Design review: a nanobody against a Pseudomonas lipoprotein

The target was a lipoprotein from Pseudomonas, or possibly one domain of it. Its site lay mostly on strands and mixed nonpolar side chains with charged ones. Everything said here about structure and binding came from computational prediction, not measurement.

Target sequence: MTESKHWTATQTDTLLRVEATVTVANPGVTPLLVPSRIQDKSSNLNLDLVLEQEDGIHLAVMTDKPVVFEKDFGYPVRLVVVLHDGKAIETLRVNAQH

Starting nanobody (VHH) sequence: QVQLVESGGGLVQAGGSLRLSCAASGIDLDFLIMAWYRQDPGKQRALVARIYPTGVTKYDDSVKGRFTISRDNAKNTVHLQMNSLKPEDTAVYYCNARNVYDKKNYWGQGTQVTVSS

Modelled complex:
């Protein structure tokens, strides 16, 4: 199970920024937050946490890596739901700032 | 159908610059890990530069400080700015897109870069 911590979601004017630290299985794994292909009809923003394994040989060492999502939205985003492998792993209330 | 169209290759003298472009269609760059690879005759394609949907980049050591990969999401296009070119940079350069959901790779047609001494 992929562990994650220090989740924050902030929208400054139109710019939404979601950040966290993700523990990955080896240093060759890059965690990514991308918009989910399917969004529900609520005002929630769904993001997928996707893990990309770099080719080659990597030490089997659990490693903490930062992950960041940034995008401008023309509306206030109230909640961010983070999904991994189809399951919600975090629900974040967006901090609105000016 | 993801399609990649490369442009910007050509002949340049050593010390010169070229800017490669790769226009993607069929899917937004938000879902693609974009990269440039090079291929020398008789060899497998080798990674030159990669840019993730987050904007994070990775470079082969031989091009660090000389090449810059960037994305223009409005035009769904990725660029490779190639500065201080050397004759050993001569190769066919390929644009690569990797879909983060289905893990499939898509390739452009390749563009020739030739650096004369």
């Amino acid at each position: 199970m992929t562990e994650s911590k220090h989740w924050t979601a902030t929208q400054t004017d139109t710019l939404l920024r979601v950040e966290a630290t993700v523990t990955v299985a080896n240093p060759g794994v890059t965690p990514l937050l991308v918009p989910s292909r399917i969004q529900d009809k609520s005002s929630n923003l769904n993001l997928d946490l996707v893990l990309e394994q770099e080719d080659g040989i990597h030490l089997a060492v659990m490693t903490d890596k930062p992950v960041v999502f940034e995008k401008d939205f023309g509306y206030p985003v109230r909640l961010v739901v983070v999904l991994h492998d189809g399951k919600a792993i975090e629900t974040l209330r967006v901090n609105a700032q000016h | 159908q993801v399609q990649l169209v490369e442009s910007g290759g050509g002949l340049v003298q050593a010390g010169g610059s070229l800017r490669l472009s790769c226009a993607a269609s069929g899917i937004d760059l938000d879902f693609l890990i974009m990269a440039w690879y090079r291929q020398d005759p008789g060899k497998q394609r080798a990674l030159v530069a990669r840019i993730y949907p987050t904007g994070v980049t990775k470079y082969d050591d031989s091009v660090k400080g000389r090449f810059t990969i960037s994305r223009d999401n409005a035009k769904n296009t990725v660029h490779l700015q190639m500065n201080s070119l050397k004759p050993e940079d001569t190769a066919v350069y390929y644009c690569n897109a990797r879909n983060v959901y289905d893990k499939k790779n898509y390739w452009g047609q390749g563009t020739q870069v030739t650096v004369s001494s």

Numbering is sequential along each chain and follows no antibody scheme. In the starting binder, Ile33 of CDR1 and Tyr52 and Pro53 of CDR2 gathered around target Leu32, while binder Lys58 paired with target Glu54. In CDR3, Arg98 and Lys103 formed salt bridges to target Glu52, and Tyr101 reached target Arg37 and Asp48. This design was the first running best.

Round 1. Within the binder, p.Phe31Leu did not appreciably alter predicted affinity. The CDR1 phenylalanine had only grazed target Pro35, whereas leucine rested against target Val34, and binder Val100 picked up target Val50. These new nonpolar contacts brought no clear advantage, and the substitution was not kept.

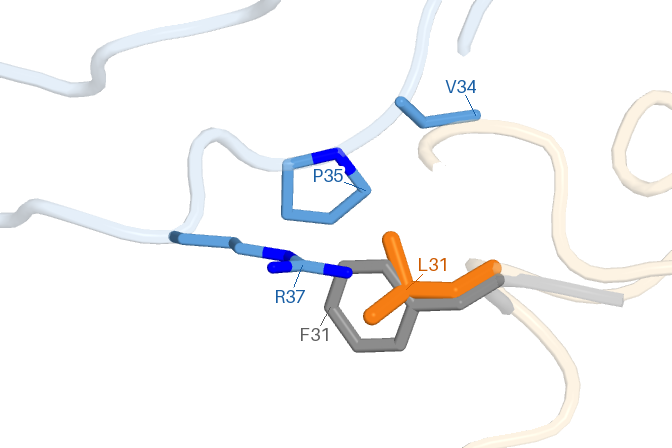
Binder p.Phe31Leu, with the old side chain in gray, the new one in orange, and target Val34, Pro35 and Arg37 in blue. Here and below, any dashes link polar atoms that lie close in one sampled model; the text follows the consensus of the predictions, so the two can differ.

Round 2. The pair p.Phe31Tyr and p.Arg98Gly seemed to hurt predicted binding and was dropped. The variant could not be placed reliably on the target. Glycine removed the side chain that had packed and paired with target Glu52, a plausible cause, although the two substitutions were not separated.

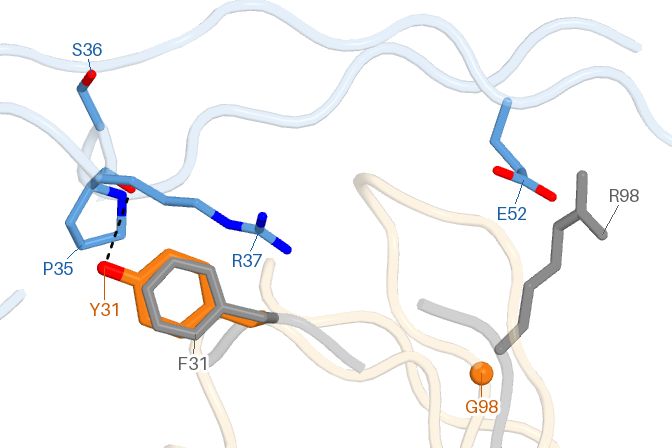
Binder p.Phe31Tyr and p.Arg98Gly with target Pro35, Arg37 and Glu52.

Round 3. Carrying p.Asp30Tyr, the binder was essentially unchanged in modelled binding relative to the running best. The CDR1 aspartate had lightly touched target Val34 and Lys71; tyrosine lay against target Pro35, Phe69 and Lys71. Binder Thr54 and Val100 gained packing on target Leu32, but binder Lys103 lost its hydrogen bond to the target Leu51 backbone. Gains and losses may have cancelled, and the starting design stayed.

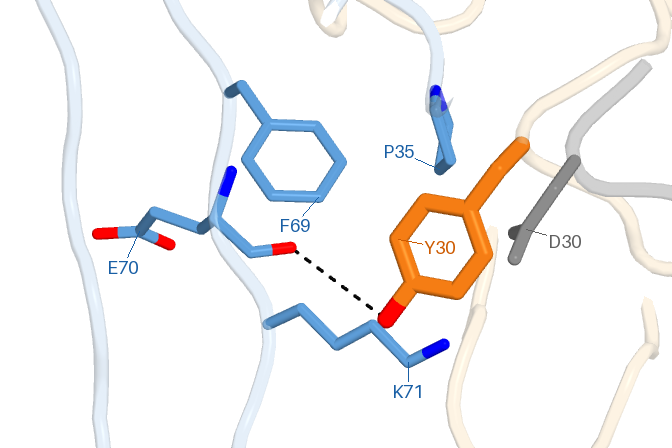
Binder p.Asp30Tyr with target Pro35, Phe69 and Lys71.

Round 4. Together, p.Phe31Gln and p.Arg98Gly greatly decreased predicted affinity and were discarded. No dependable pose emerged. As in round 2, the arginine's bridge to target Glu52 was removed, which again suggested a role for it without excluding an effect at binder position 31.

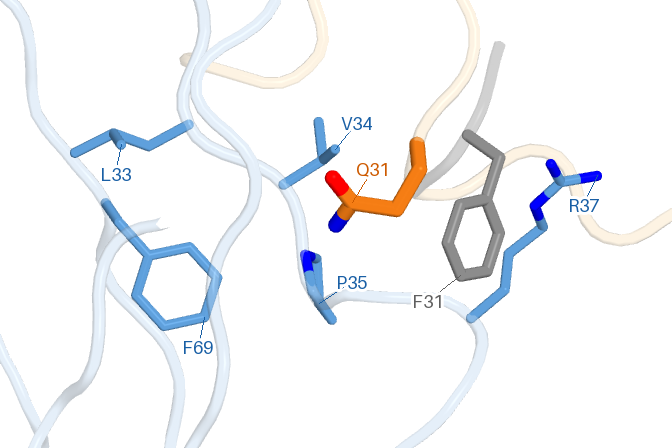
Binder p.Phe31Gln, laid onto the earlier design's pose, with target Val34, Pro35 and Phe69.

Round 5. The combination of p.Val100His and p.Lys103Arg appeared to hurt computed binding severely and was not kept. The valine had sat loosely by target Leu32, Val34, Val50 and Glu52, while the lysine had engaged target Glu52 and the Leu51 backbone. Histidine may have been too bulky or polar there, or arginine may have kept the charge but altered the geometry. The pose was too uncertain to tell.

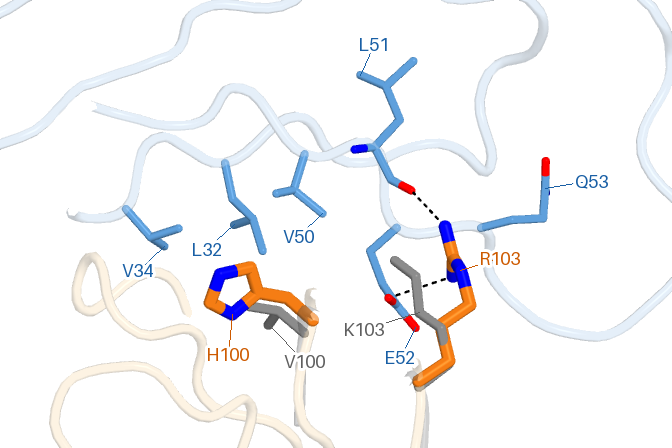
Binder p.Val100His and p.Lys103Arg with target Leu32, Val50, Leu51 and Glu52.

Round 6. With p.Tyr52Arg, the binder was greatly impaired in predicted binding, and the running best stood. Tyrosine had packed against target Thr30 and Leu32, and the variant had no reliable placement. A charged group was probably a poor replacement for a ring beside that leucine.

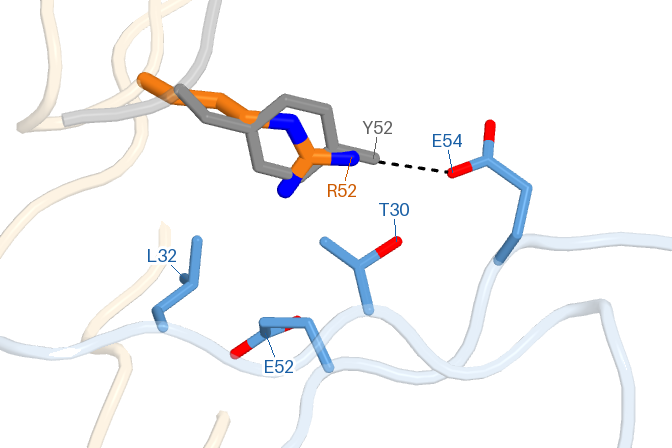
Binder p.Tyr52Arg with target Thr30, Leu32 and Glu54.

Round 7. In CDR3, p.Tyr101Asp sharply decreased expected affinity and was rejected. Tyrosine had lain against target Val34, Arg37 and Asp48, with hydrogen bonds to Asp48 and the Pro35 backbone. The new contacts could not be established, but aspartate likely lacked the reach and risked repulsion from target Asp48.

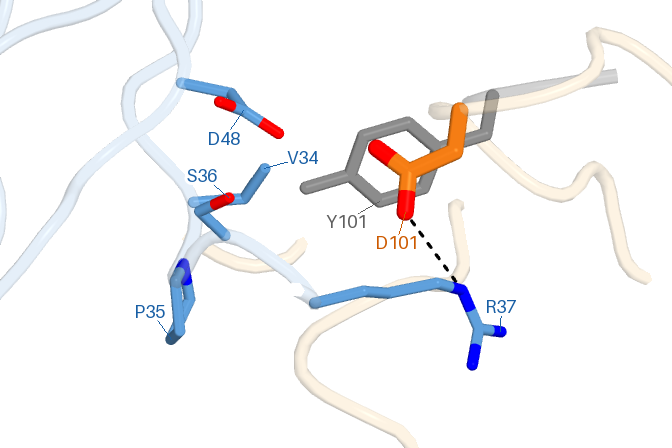
Binder p.Tyr101Asp with target Val34, Pro35, Arg37 and Asp48.

Round 8. The substitution p.Tyr101His seemed to help predicted binding and entered the running best. Histidine kept the packing on target Arg37 and Asp48 and the hydrogen bond to Asp48, while giving up target Val34 and the Pro35 backbone. Binder Phe31 settled onto target Pro35. Read with round 7, this suggested that a hydrogen-bonding ring suited the position and that the smaller ring fitted more easily.

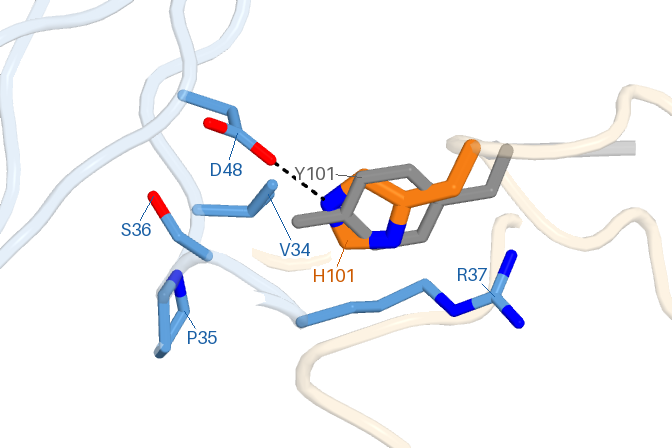
Binder p.Tyr101His with target Val34, Pro35, Arg37 and Asp48.

Round 9. Carrying p.Phe31Val and p.Tyr52Arg, the binder was impaired in modelled binding, so neither went forward. Binder position 31 shifted from target Pro35 to Val34. The arginine packed on and hydrogen-bonded to target Thr30 and, like binder Arg50, bridged to target Glu54, but it left target Leu32. Binder His101 gained target Val34 and the Pro35 backbone, while binder Ile33 and Arg98 lost packing on target Leu32 and Glu52, respectively. The added contacts apparently did not repay the lost packing.

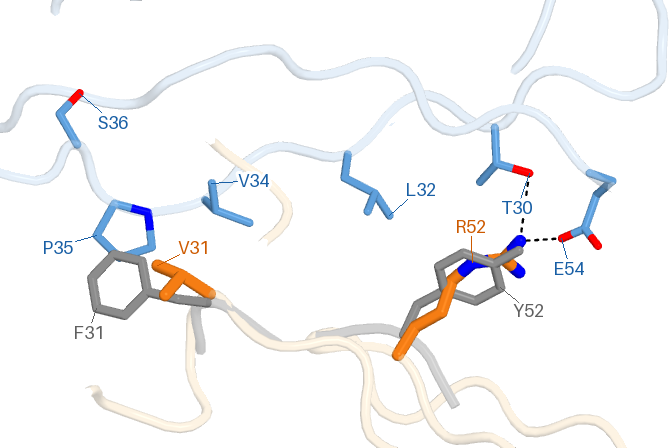
Binder p.Phe31Val and p.Tyr52Arg with target Thr30, Leu32, Val34 and Glu54.

Round 10. Within the binder, p.Tyr52Leu left predicted affinity about the same and was not adopted. Leucine only brushed target Thr30 and Leu32, where tyrosine had packed, and binder Ile33 lost target Leu32. Binder Arg50 gained a bridge to target Glu54, and binder His101 reached target Val34. An aromatic ring thus seemed dispensable when its replacement was nonpolar and fairly large.

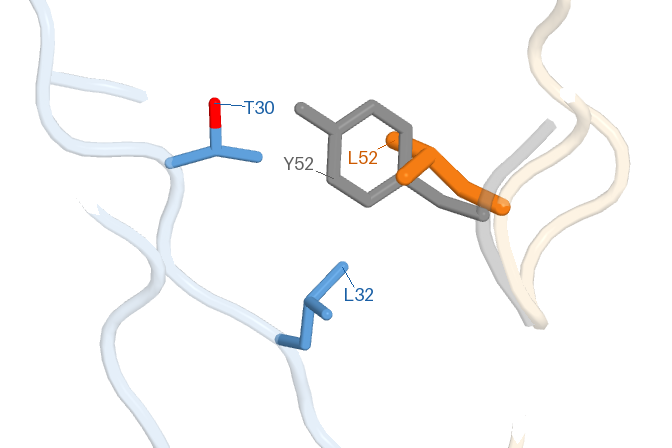
Binder p.Tyr52Leu with target Thr30 and Leu32.

Round 11. The substitution p.Ile33Val seemed not to matter for computed binding, and isoleucine stayed. The shorter side chain held target Glu52 but no longer reached Leu32, and binder Arg98 lost its packing on that glutamate. Those two contacts appeared to be expendable.

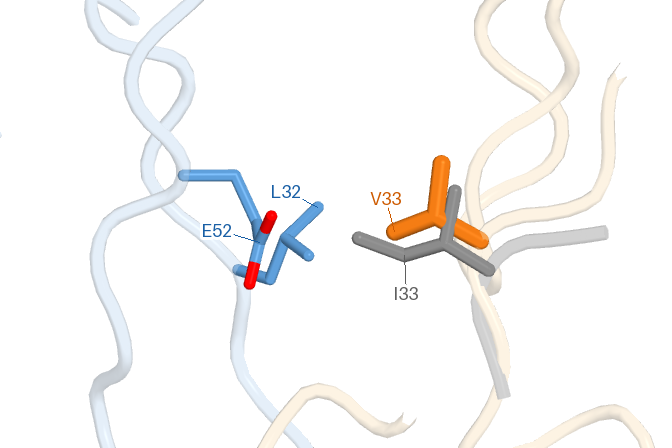
Binder p.Ile33Val with target Leu32 and Glu52.

Round 12. With p.Tyr52Lys, the binder fell far below the running best in predicted binding and was set aside. Lysine traded packing on target Thr30 and Leu32 for a hydrogen bond to Thr30 and a salt bridge to target Glu54, which binder Arg50 also engaged. Binder Ile33 and Arg98 lost the same packing as in round 11. Since those losses had been tolerated, the positive charge replacing the ring was the likelier problem.

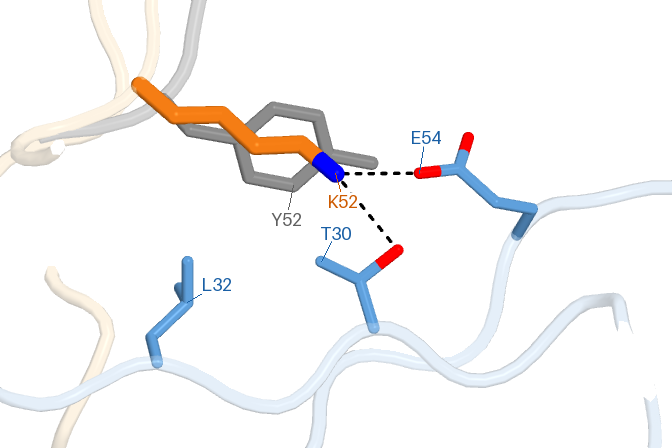
Binder p.Tyr52Lys with target Thr30, Leu32 and Glu54.

Round 13. In CDR2, p.Thr54Ala increased predicted affinity and joined His101 in the running best. Threonine had skimmed target Leu32 and Val68, and alanine skimmed only Val68. Binder Val100 gained packing on target Leu32, while binder His101 lost packing on target Asp48. The contacts did not clearly explain the gain; a smaller residue may have let the loop settle.

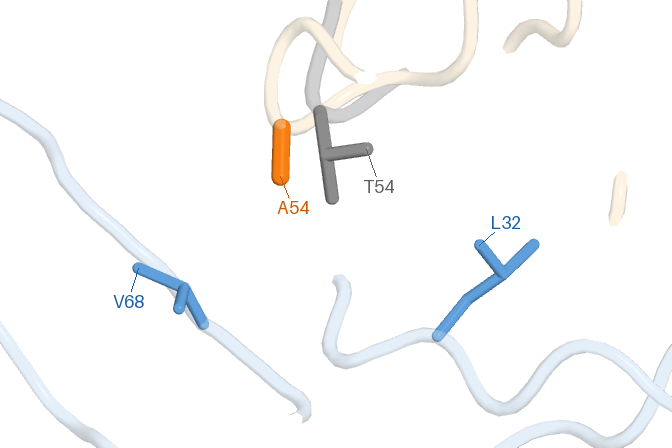
Binder p.Thr54Ala with target Leu32 and Val68.

Round 14. The pair p.Tyr52Ser and p.Pro53Arg appeared to hurt modelled binding badly and was dropped. Tyrosine had covered target Thr30 and Leu32, and proline target Leu32 and Val34. No trustworthy pose remained. Stripping nonpolar surface from both positions was a plausible cause, though neither could be blamed alone.

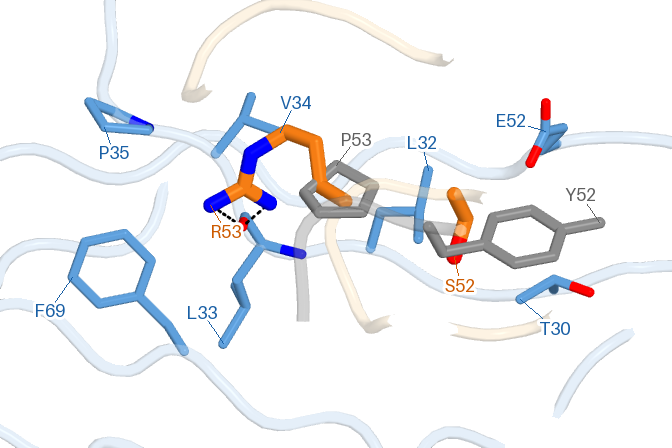
Binder p.Tyr52Ser and p.Pro53Arg with target Thr30, Leu32 and Val34.

Round 15. Carrying p.Tyr52Ser and p.Arg98Gly, the binder was greatly impaired in expected binding, and the running best stood. The ring on target Thr30 and Leu32 and the arginine on target Glu52 were both gone, and the binder's placement was uncertain. Either loss could have contributed.

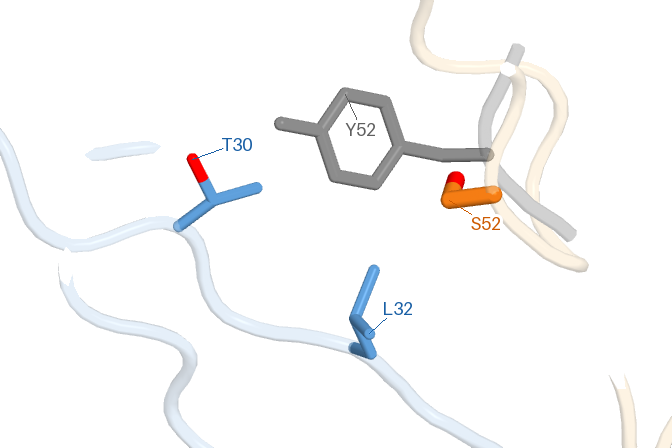
Binder p.Tyr52Ser with target Thr30 and Leu32.

Round 16. Together, p.Asp30Leu and p.Pro53Asn increased predicted affinity, and both were kept. In the running best, the aspartate had packed on target Pro35 and bridged to Lys71; leucine instead lay against target Phe69 and Lys71. Asparagine kept proline's contact with target Leu32, lost Val34 and added a hydrogen bond to the target Leu33 backbone. Binder Val100 left target Leu32. The gain may have come from the nonpolar packing, the backbone bond or both.

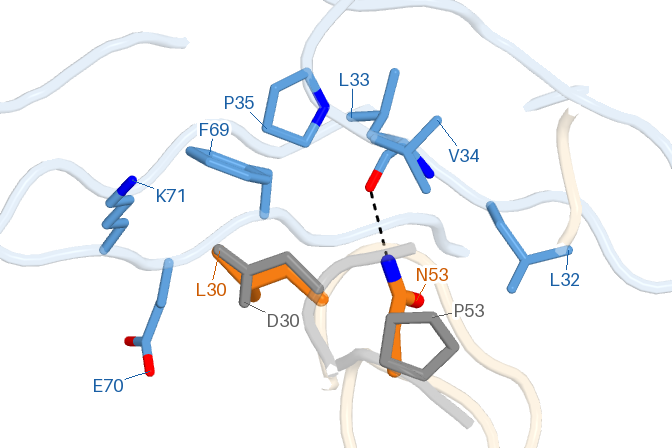
Binder p.Asp30Leu and p.Pro53Asn with target Leu32, Leu33, Phe69 and Lys71.

The overall best design carried p.Asp30Leu, p.Pro53Asn, p.Thr54Ala and p.Tyr101His. It was predicted to bind far better than the start, with moderate confidence in its interface.

Final sequence: QVQLVESGGGLVQAGGSLRLSCAASGIDLLFLIMAWYRQDPGKQRALVARIYNAGVTKYDDSVKGRFTISRDNAKNTVHLQMNSLKPEDTAVYYCNARNVHDKKNYWGQGTQVTVSS

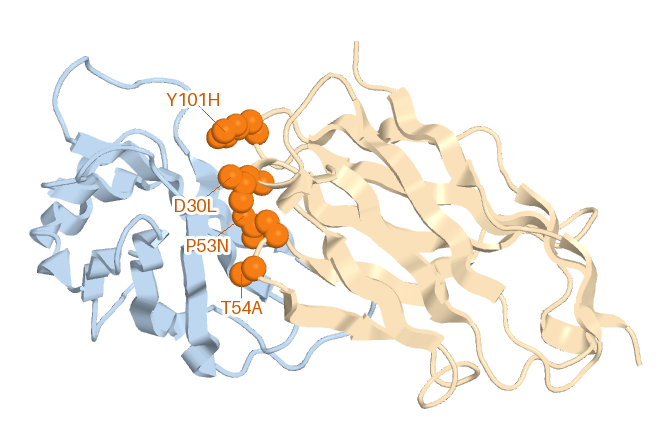
The final complex, with the target in pale blue, the binder in pale orange and the side chains that differ from the start as orange spheres.

The predictions favored a binder that covered target Leu32 with Ile33, Tyr52 and Asn53. Binder position 52 did best with a large uncharged side chain, tyrosine or leucine, and position 33 tolerated valine. At binder position 101 they favored a ring able to hydrogen-bond to target Asp48, histidine over tyrosine, and at 54 a small alanine beside target Val68. Binder Leu30, against target Phe69 and Lys71, and binder Asn53, bonded to the target backbone, were supported only as a pair.

The favored design also kept binder Arg98 and Lys103 on target Glu52 and binder Lys58 on target Glu54, though none was varied alone and Lys58 sat near the like charge of target Lys65. The predictions argued against a positive charge at binder position 52, even one that made a salt bridge, and against aspartate at 101. Less certainly, because these came only in pairs, they disfavored serine at 52, arginine at 53, glycine at 98, and histidine at 100 with arginine at 103.